# Design review: a minibinder against a DUF6673 domain-containing protein

The target was a DUF6673 domain-containing protein. Its binding site was almost entirely helical, with nonpolar side chains interspersed among charged ones.

Target sequence: MELIINDVKLEGDLMDADFMEKFEQSMIKMRDTAQAKKRENFPTAAANYRAQCEVVNVCFDEIFGSGTADRLFHGKMNVMEHLKAIEKVSEWAASERKTLNDFTNRYTQRQQAATRQMQTAQFVSQQHGHGKGKRH

Starting minibinder, 89 residues: MSSNSLFDLESFKKLFSLKELKELKKENKKKIKELKKDPEGNKDKIELAEFQQGMIKKTIKALESDNPGYYWEAAVYLISLYVMMTLFP

Co-folded model of the target and the binder:
């Protein structure tokens, strides 16, 4: 799926380990920054809007490279435009994850079996005091 | 899941539990209904609230999935929704 926001094409590969880590780190940082700003008082609504949009700008620049937010928003600090951009990135990430899931569908039963074995082993170990229970 | 992702879904569920999301959905629906009493005066607020309603629904759907392949998607939606609701209450 192509990622296009405000007629700007952004490039990213969530199957690439370095990009995936950068995406995750930047999303977590955006959450933490938003949480911190929840408690701040701003002298005007305009100052608040700028602070909110800047949280989003930093995230896009970290994920997609310096200057990305400028290309997307042209320096405009419109809250709704920035929130729509977050939705687009989220939908793109979910779509890319679905593509990965489609490639792994033939192994779904193996993933489920492995998860159940780990959960069962952990539960059995807690209940019976025998280290890890052995499974097939 | 720990070796594959920095996203810890259980930690992110503390941002919004499924119960809190369902309550948030109901509250936001009531907010939209109230705003629509003056649709011209509240046009931008209605657009935002309806946009947020879509994200709340997607996040609930992702959390109700019991498929490990959706845990990463759920974390993305939880973080995105938290940012949206925190920055623009």
């Amino acid at each position: 799926m192509e990622l296009i926001i405000n007629d700007v094409k952004l490039e990213g590969d969530l199957m690439d380990a370095d990009f995936m880590e950068k995406f995750e780190q930047s999303m977590i940082k955006m959450r933490d920054t938003a949480q911190a700003k929840k408690r701040e008082n701003f002298p005007t609504a305009a100052a608040n809007y700028r602070a909110q949009c800047e949280v989003v700008n930093v995230c896009f620049d970290e994920i997609f490279g310096s200057g990305t937010a400028d290309r997307l928003f042209h320096g405009k600090m419109n809250v709704m435009e920035h929130l729509k951009a977050i939705e687009k990135v989220s939908e793109w990430a979910a779509s890319e994850r679905k593509t990965l899931n489609d490639f792994t569908n033939r192994y779904t039963q193996r993933q489920q079996a492995a998860t159940r074995q780990m959960q069962t082993a952990q539960f059995v170990s807690q209940q019976h005091g025998h280290g890890k229970g052995k499974r097939h | 899941m720990s070796s594959n992702s920095l996203f810890d879904l259980e930690s992110f569920k503390k941002l919004f539990s499924l119960k809190e999301l369902k309550e948030l959905k109901k509250e936001n629906k009531k907010k939209i209904k109230e705003l629509k009493k003056d649709p011209e005066g509240n046009k931008d607020k209605i657009e935002l609230a309806e946009f947020q309603q879509g994200m709340i629904k997607k996040t609930i759907k992702a959390l109700e999935s019991d498929n490990p392949g959706y845990y990463w998607e759920a974390a993305v939606y939880l973080i995105s929704l938290y940012v949206m609701m925190t920055l623009f209450p």

The binder's fourth helix lay across target residues including Met27, Ala34, Leu83, Ser90 and Ala94. Its N-terminal segment met target Glu24, Ile28 and Arg31, while its third helix ran beside the target stretch from Met80 to Glu91. All structures and effects on binding described here were computed, not measured. Each round was compared with the baseline, the best design up to that point.

## The N-terminal segment and the fourth helix

In round 1, L6Y/F12W rendered the binder far less potent in predicted binding. Binder Tyr6 reached target Ile28 but lacked the backbone hydrogen bond that Leu6 had made to target Glu24. Binder Trp12 kept Phe12's contact with target Arg31 and lost Ile28. The larger rings may have fitted this edge poorly, though neither was tested alone.

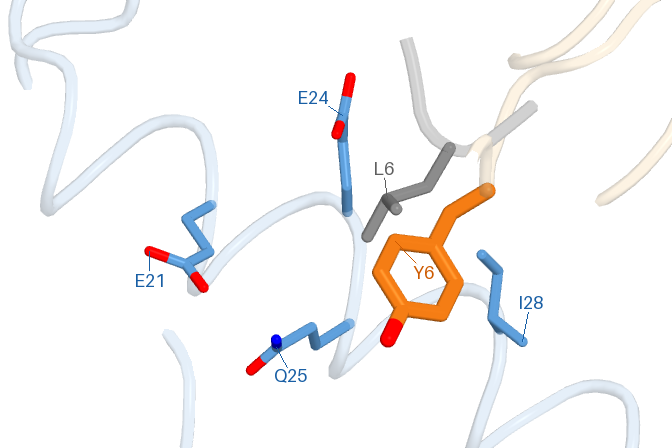
L6Y near target Glu24, Gln25 and Ile28, with the old side chain gray, the new one orange and target residues blue. Dashes in these pictures mark polar contacts in a single prediction; the text counts only contacts that most of the models share.

The binder with M84F/L87Q, in round 2, was a far weaker predicted hit than the baseline. Binder Phe84 gave up target Ile86 and Glu87 for Gln52 and Val56, while binder Gln87 lost the leucine's contacts with target Ala34 and Val55. The binder shifted, and its Glu47 lost a salt bridge to target Lys84. Either a rigid ring or a polar amide could have disturbed this largely nonpolar patch.

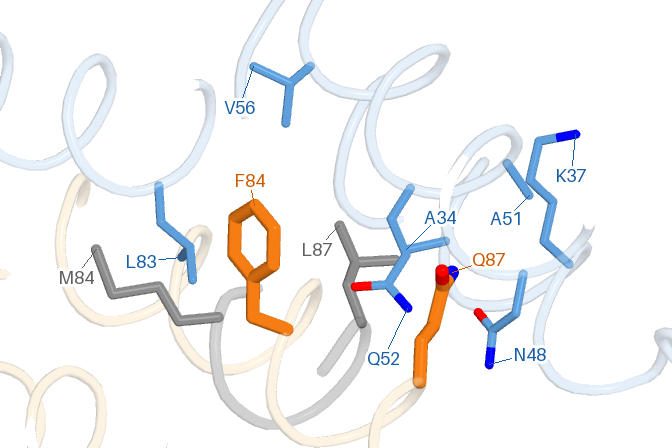
M84F/L87Q among target Ala34, Asn48, Gln52, Val56 and Leu83.

Round 3's E73G/Y82Q was strongly unfavorable for modelled binding. Binder Glu73 had rested against target Ala94 and Arg97, whereas glycine only grazed Ala94. Binder Gln82 retained target Arg31 but lost Gln35. Glycine also tends to destabilize helices, which may have added to the cost of the lost contacts.

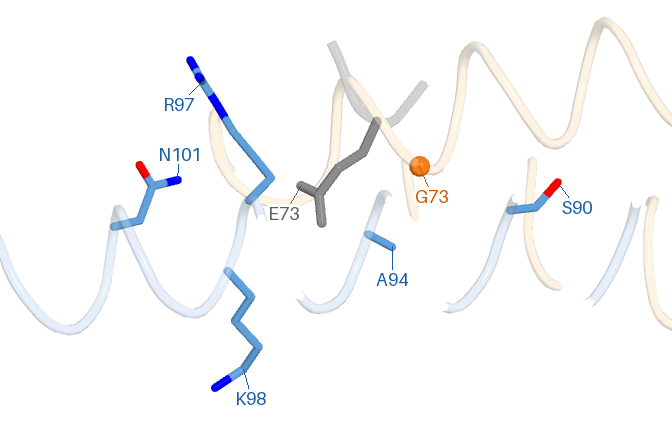
E73G opposite target Ala94, Arg97, Lys98 and Asn101.

Given Y82F/M84F in round 4, the binder was expected to bind far worse. Binder Tyr82 had contacted target Arg31 and Gln35, and binder Met84 had met target Leu83, Ile86 and Glu87. The variant could not be placed reliably, so its contacts could not show whether the missing hydroxyl or the new ring mattered more.

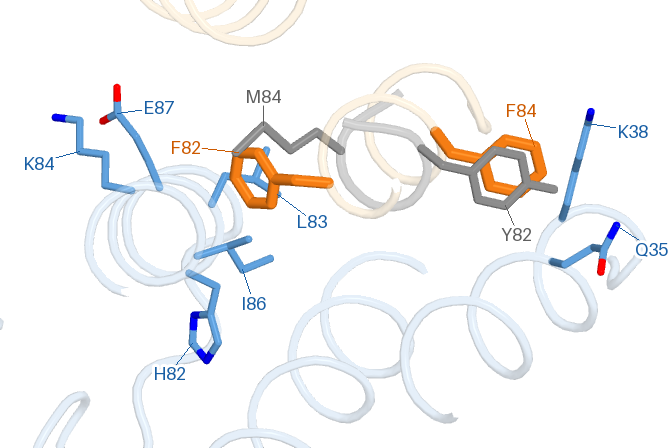
Y82F/M84F superimposed on the earlier design's placement, near target Gln35, Lys38, Leu83, Ile86 and Glu87.

In round 5, the I79K variant's computed affinity declined sharply relative to the baseline. Binder Ile79 had sat against target Met27, and the lysine variant had no dependable bound arrangement. Putting a charge against that nonpolar side chain was a plausible cause.

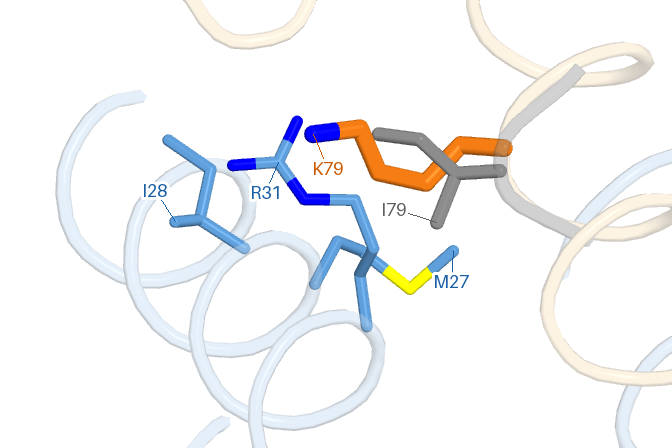
I79K beside target Met27, Ile28 and Arg31.

Round 6's G69N/M84W made the binder less potent in the model. Binder Asn69 preserved the backbone hydrogen bond to target Asn101 and added packing there. Binder Trp84 held only target Leu83, losing Ile86 and Glu87. Flexible methionine probably suited this surface better than a ring, although every edit at position 84 came with a second change.

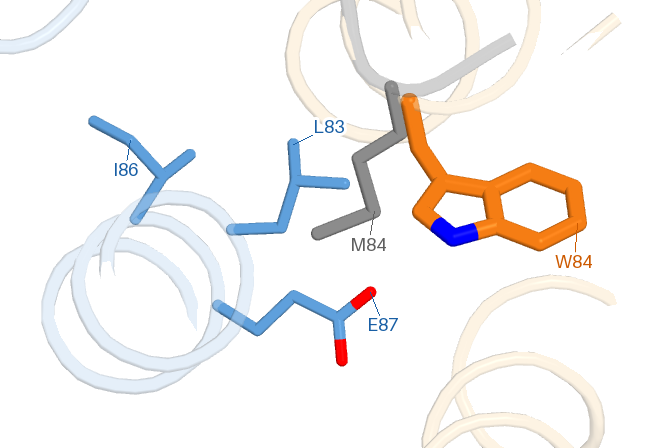
M84W against target Leu83, Ile86 and Glu87.

With W72E/L87F, round 7 gave a far weaker predicted hit than the baseline. Binder Trp72 had touched target Leu14, Met20, Phe23, Ala93 and Arg97 and hydrogen-bonded to Glu24. Binder Leu87 had nestled among target Ala34, Gln52 and Val55. Both ends of the helix changed at once, and the modelled complex was too uncertain to separate their effects.

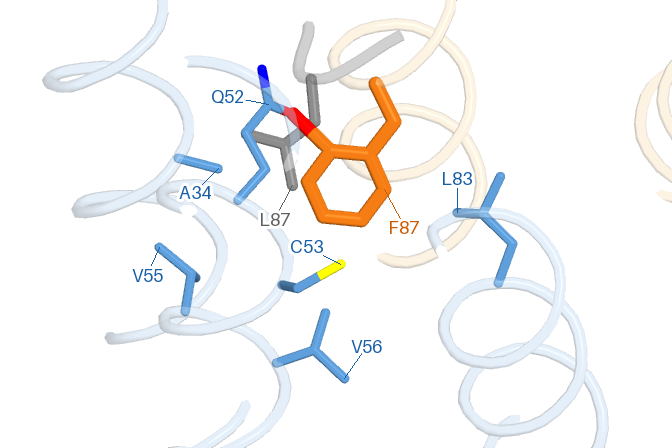
L87F near target Ala34, Gln52, Val55 and Val56.

## The third helix and the C-terminal loop

In round 8, F51I was favorable for predicted binding, and the variant became the baseline. Binder Ile51 kept the phenylalanine's contacts with target Leu83, Lys84 and Glu87 but released Met80, while binder Lys58 gained packing against target Glu91. The smaller, branched side chain may have let the helices settle together more comfortably.

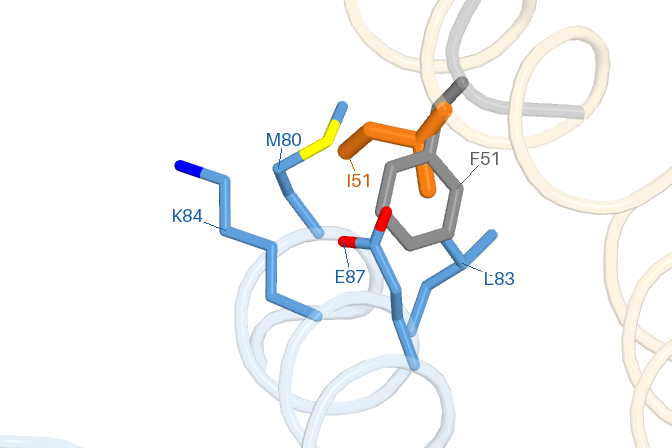
F51I facing target Met80, Leu83, Lys84 and Glu87.

Once given I51F/F88S in round 9, the binder was predicted to bind far worse. Binder Phe51 regained target Met80. Binder Phe88 had contacted target Gln52, Val56, Val79 and Leu83, but serine merely brushed target Asn48, and the binder moved on the site. The reversal undid the previous gain, and removing the ring from that mostly nonpolar patch probably cost more on top.

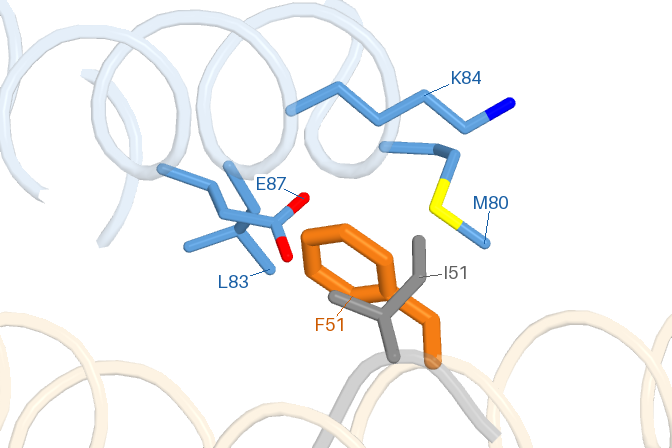
I51F beside target Met80, Leu83, Lys84 and Glu87.

## The ends of the fourth helix

In silico, the affinity of round 10's Y70D variant was on par with the baseline, and the edit was not kept. Binder Tyr70 had leaned on target Lys98 and Asn101 and hydrogen-bonded to Asp102, whereas aspartate scarcely reached Asn101. Those contacts either mattered little or were offset by new ones, such as binder Asn67 against target Asn105.

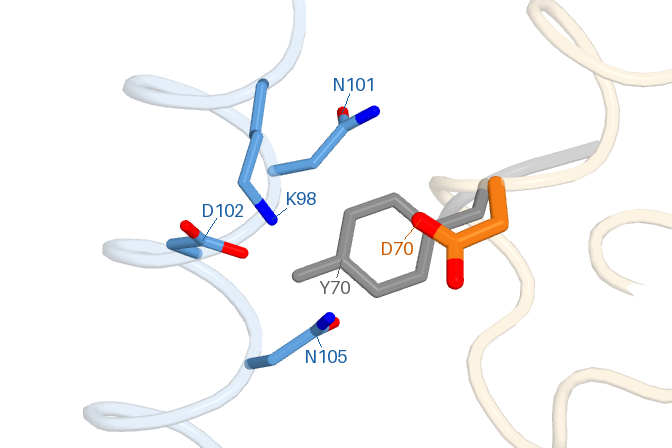
Y70D near target Lys98, Asn101, Asp102 and Asn105.

In round 11, W72K rendered the binder less potent in predicted binding. Lysine lost the tryptophan's contacts with target Leu14, Met20, Phe23 and Ala93, along with the hydrogen bond to Glu24. It still lay against target Arg97, bringing like charges together. Lost nonpolar burial and repulsion probably both contributed.

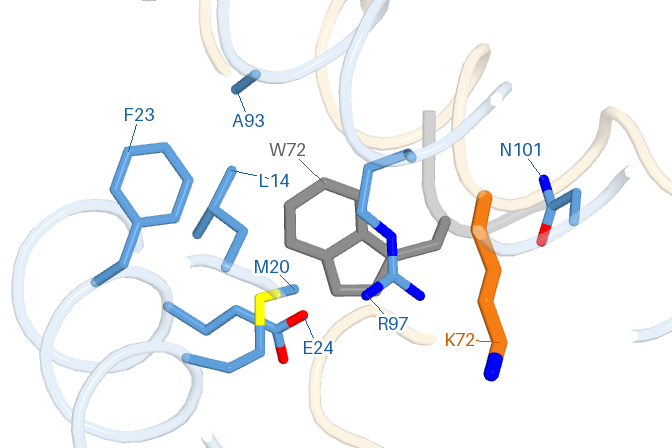
W72K among target Leu14, Met20, Phe23, Glu24 and Arg97.

The binder with T86K, in round 12, was a comparable predicted hit to the baseline and was set aside. Binder position 86 kept target Ala34 and exchanged Lys38 for Gln35. This edge apparently had room for a long, charged side chain without rewarding it.

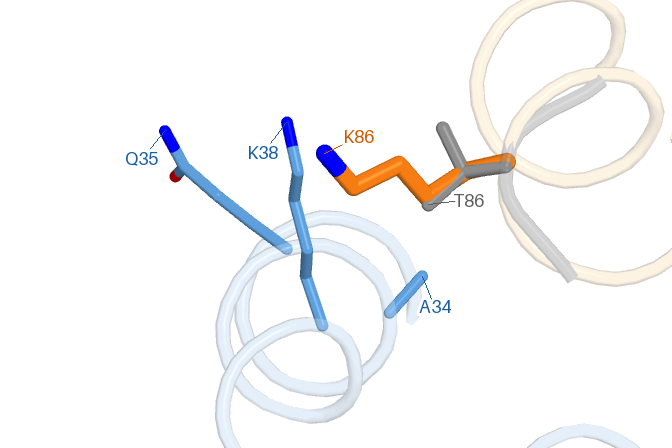
T86K next to target Ala34, Gln35 and Lys38.

Round 13's G69Y was neutral for computed binding, so glycine stayed. Binder Tyr69 retained the backbone hydrogen bond to target Asn101, reached Thr104 and Thr108, and hydrogen-bonded to the latter. The added contacts did not explain the unchanged result.

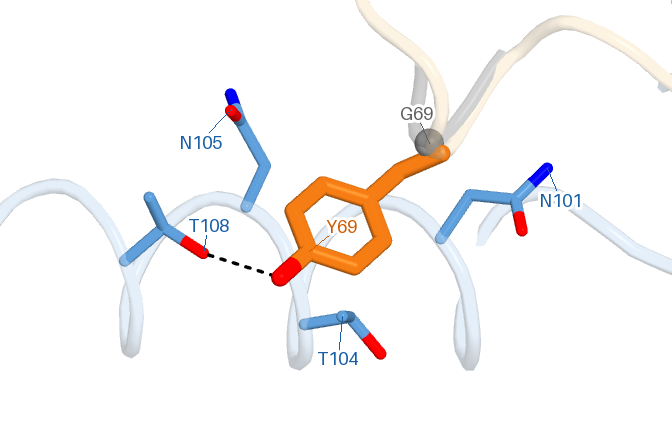
G69Y alongside target Asn101, Thr104 and Thr108.

Given E73I in round 14, the binder was expected to bind better, and the edit joined F51I in the baseline. Binder Glu73 had touched target Ala94 and hydrogen-bonded to Asn101. Isoleucine gave up that bond and lay against target Ala94, Arg97 and Lys98, probably using the hydrocarbon stems of the basic residues. Binder Phe7 also moved from target Glu24, Met27 and Ile28 to Arg97, so the benefit may not have been wholly local.

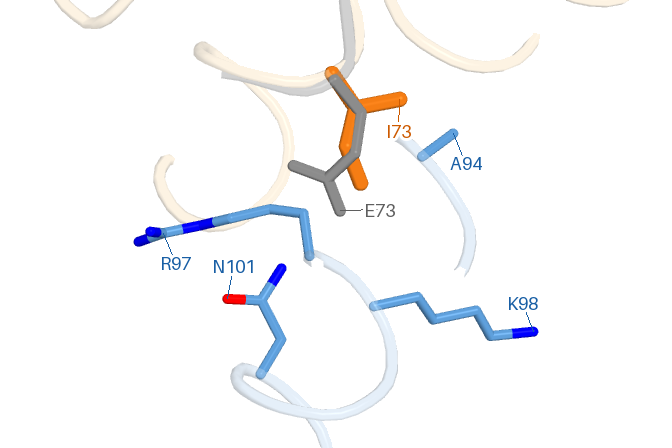
E73I facing target Ala94, Arg97, Lys98 and Asn101.

## The flanks and the patch around target Phe23

In round 15, the D44M variant's modelled affinity roughly matched the baseline, which was retained. Both aspartate and methionine at binder position 44 only skimmed target Met80, apparently too peripheral to matter. Some N-terminal contacts rearranged without a net benefit.

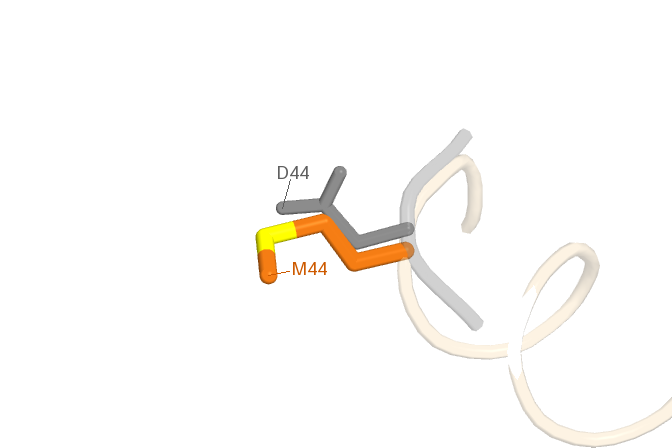
D44M on the binder, with no target residue near enough to be drawn.

Round 16's W72E left the binder far less potent in the prediction. Binder Glu72 formed a salt bridge with target Arg97, but lost the tryptophan's nonpolar contacts and sat close to the like charge of target Glu24. Together with W72K, this suggested that neither charge could replace the ring, since each met a repelling neighbor and left the nonpolar patch uncovered.

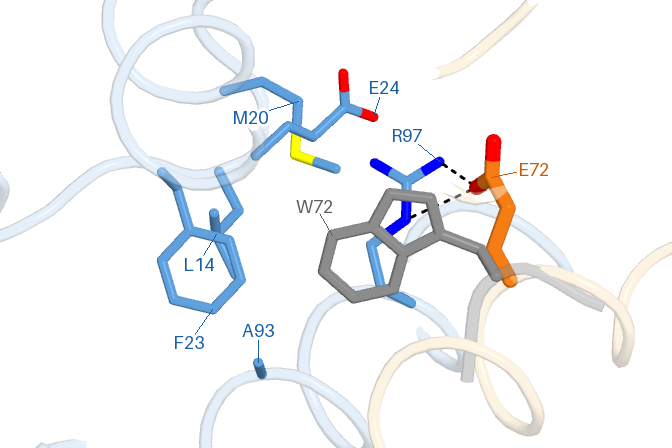
W72E among target Met20, Phe23, Glu24, Ala93 and Arg97.

In round 17, the binder with S11E/L48M was a stronger predicted hit and became the baseline. In the first helix, binder Ser11 had lacked a consistent partner, whereas Glu11 formed a salt bridge with target Arg31. In the third, binder Met48 met target Met80 where leucine had met Leu83, and binder Ile51 and Gln52 picked up contacts with target Leu83. The charge pair, the repacking or both could have produced the gain.

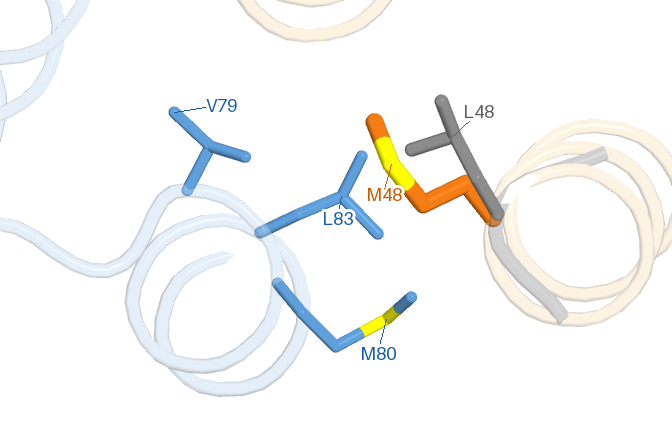
L48M near target Val79, Met80 and Leu83.

Round 18's L6K/Q52K was neutral for predicted binding and was not carried forward. Binder Leu6 had rested on target Glu24 and Ile28, and binder Gln52 on target Leu83. The lysines made only glancing contact with Ile28 and Leu83, respectively. Binder Phe7 returned to target Glu24 and Ile28, which may have compensated.

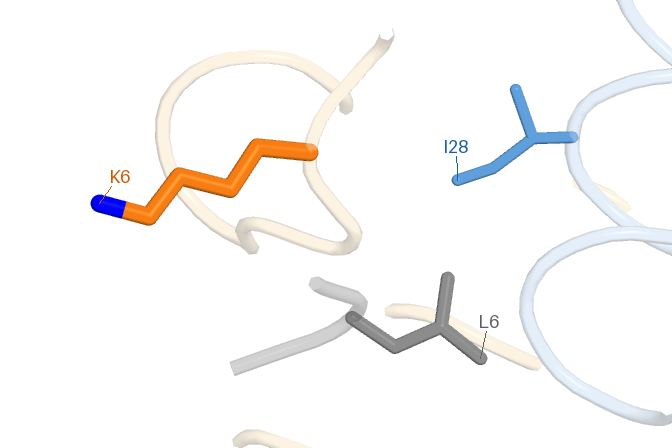
L6K near target Ile28, with the old binder superimposed on the new placement.

## The whole interface

The best design was the round 17 variant, carrying S11E/L48M/F51I/E73I. Its predicted binding was far better than that of the starting design, and its interface was modelled with confidence.

Final sequence: MSSNSLFDLEEFKKLFSLKELKELKKENKKKIKELKKDPEGNKDKIEMAEIQQGMIKKTIKALESDNPGYYWIAAVYLISLYVMMTLFP

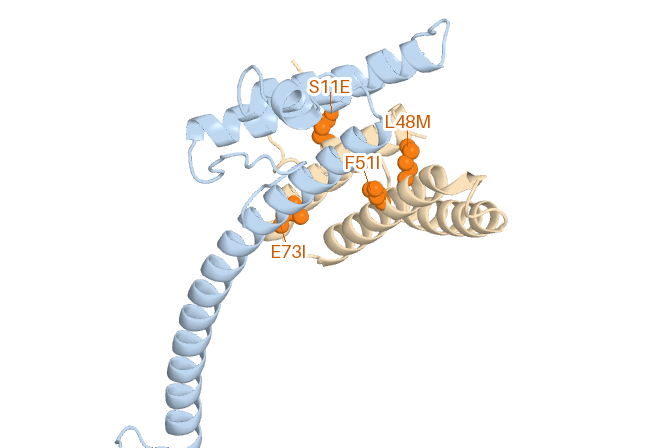
The final complex, with the target pale blue, the binder pale orange and side chains that differ from the start shown as orange spheres.

The predictions favored a binder with a largely nonpolar fourth helix. Single edits gave the clearest support for binder Trp72 over target Leu14, Met20 and Phe23, for binder Ile79 against target Met27, and for isoleucine over glutamate at binder position 73. Paired edits suggested keeping binder Tyr82, flexible Met84, and nonpolar Leu87 and Phe88 near target Val55 and Val56. On the flanks, the predictions preferred compact isoleucine at binder position 51, and the combination of binder Glu11 opposite target Arg31 with binder Met48 opposite target Met80.

They disfavored either charge at binder position 72 and lysine at 79. With less certain attribution, they also disfavored aromatic rings at 84, polar replacements at 87 and 88, glycine at 73, and bulkier side chains at 6 and 12. The edits tried singly at binder positions 44, 69, 70 and 86 left predicted binding about the same, even where they added contacts.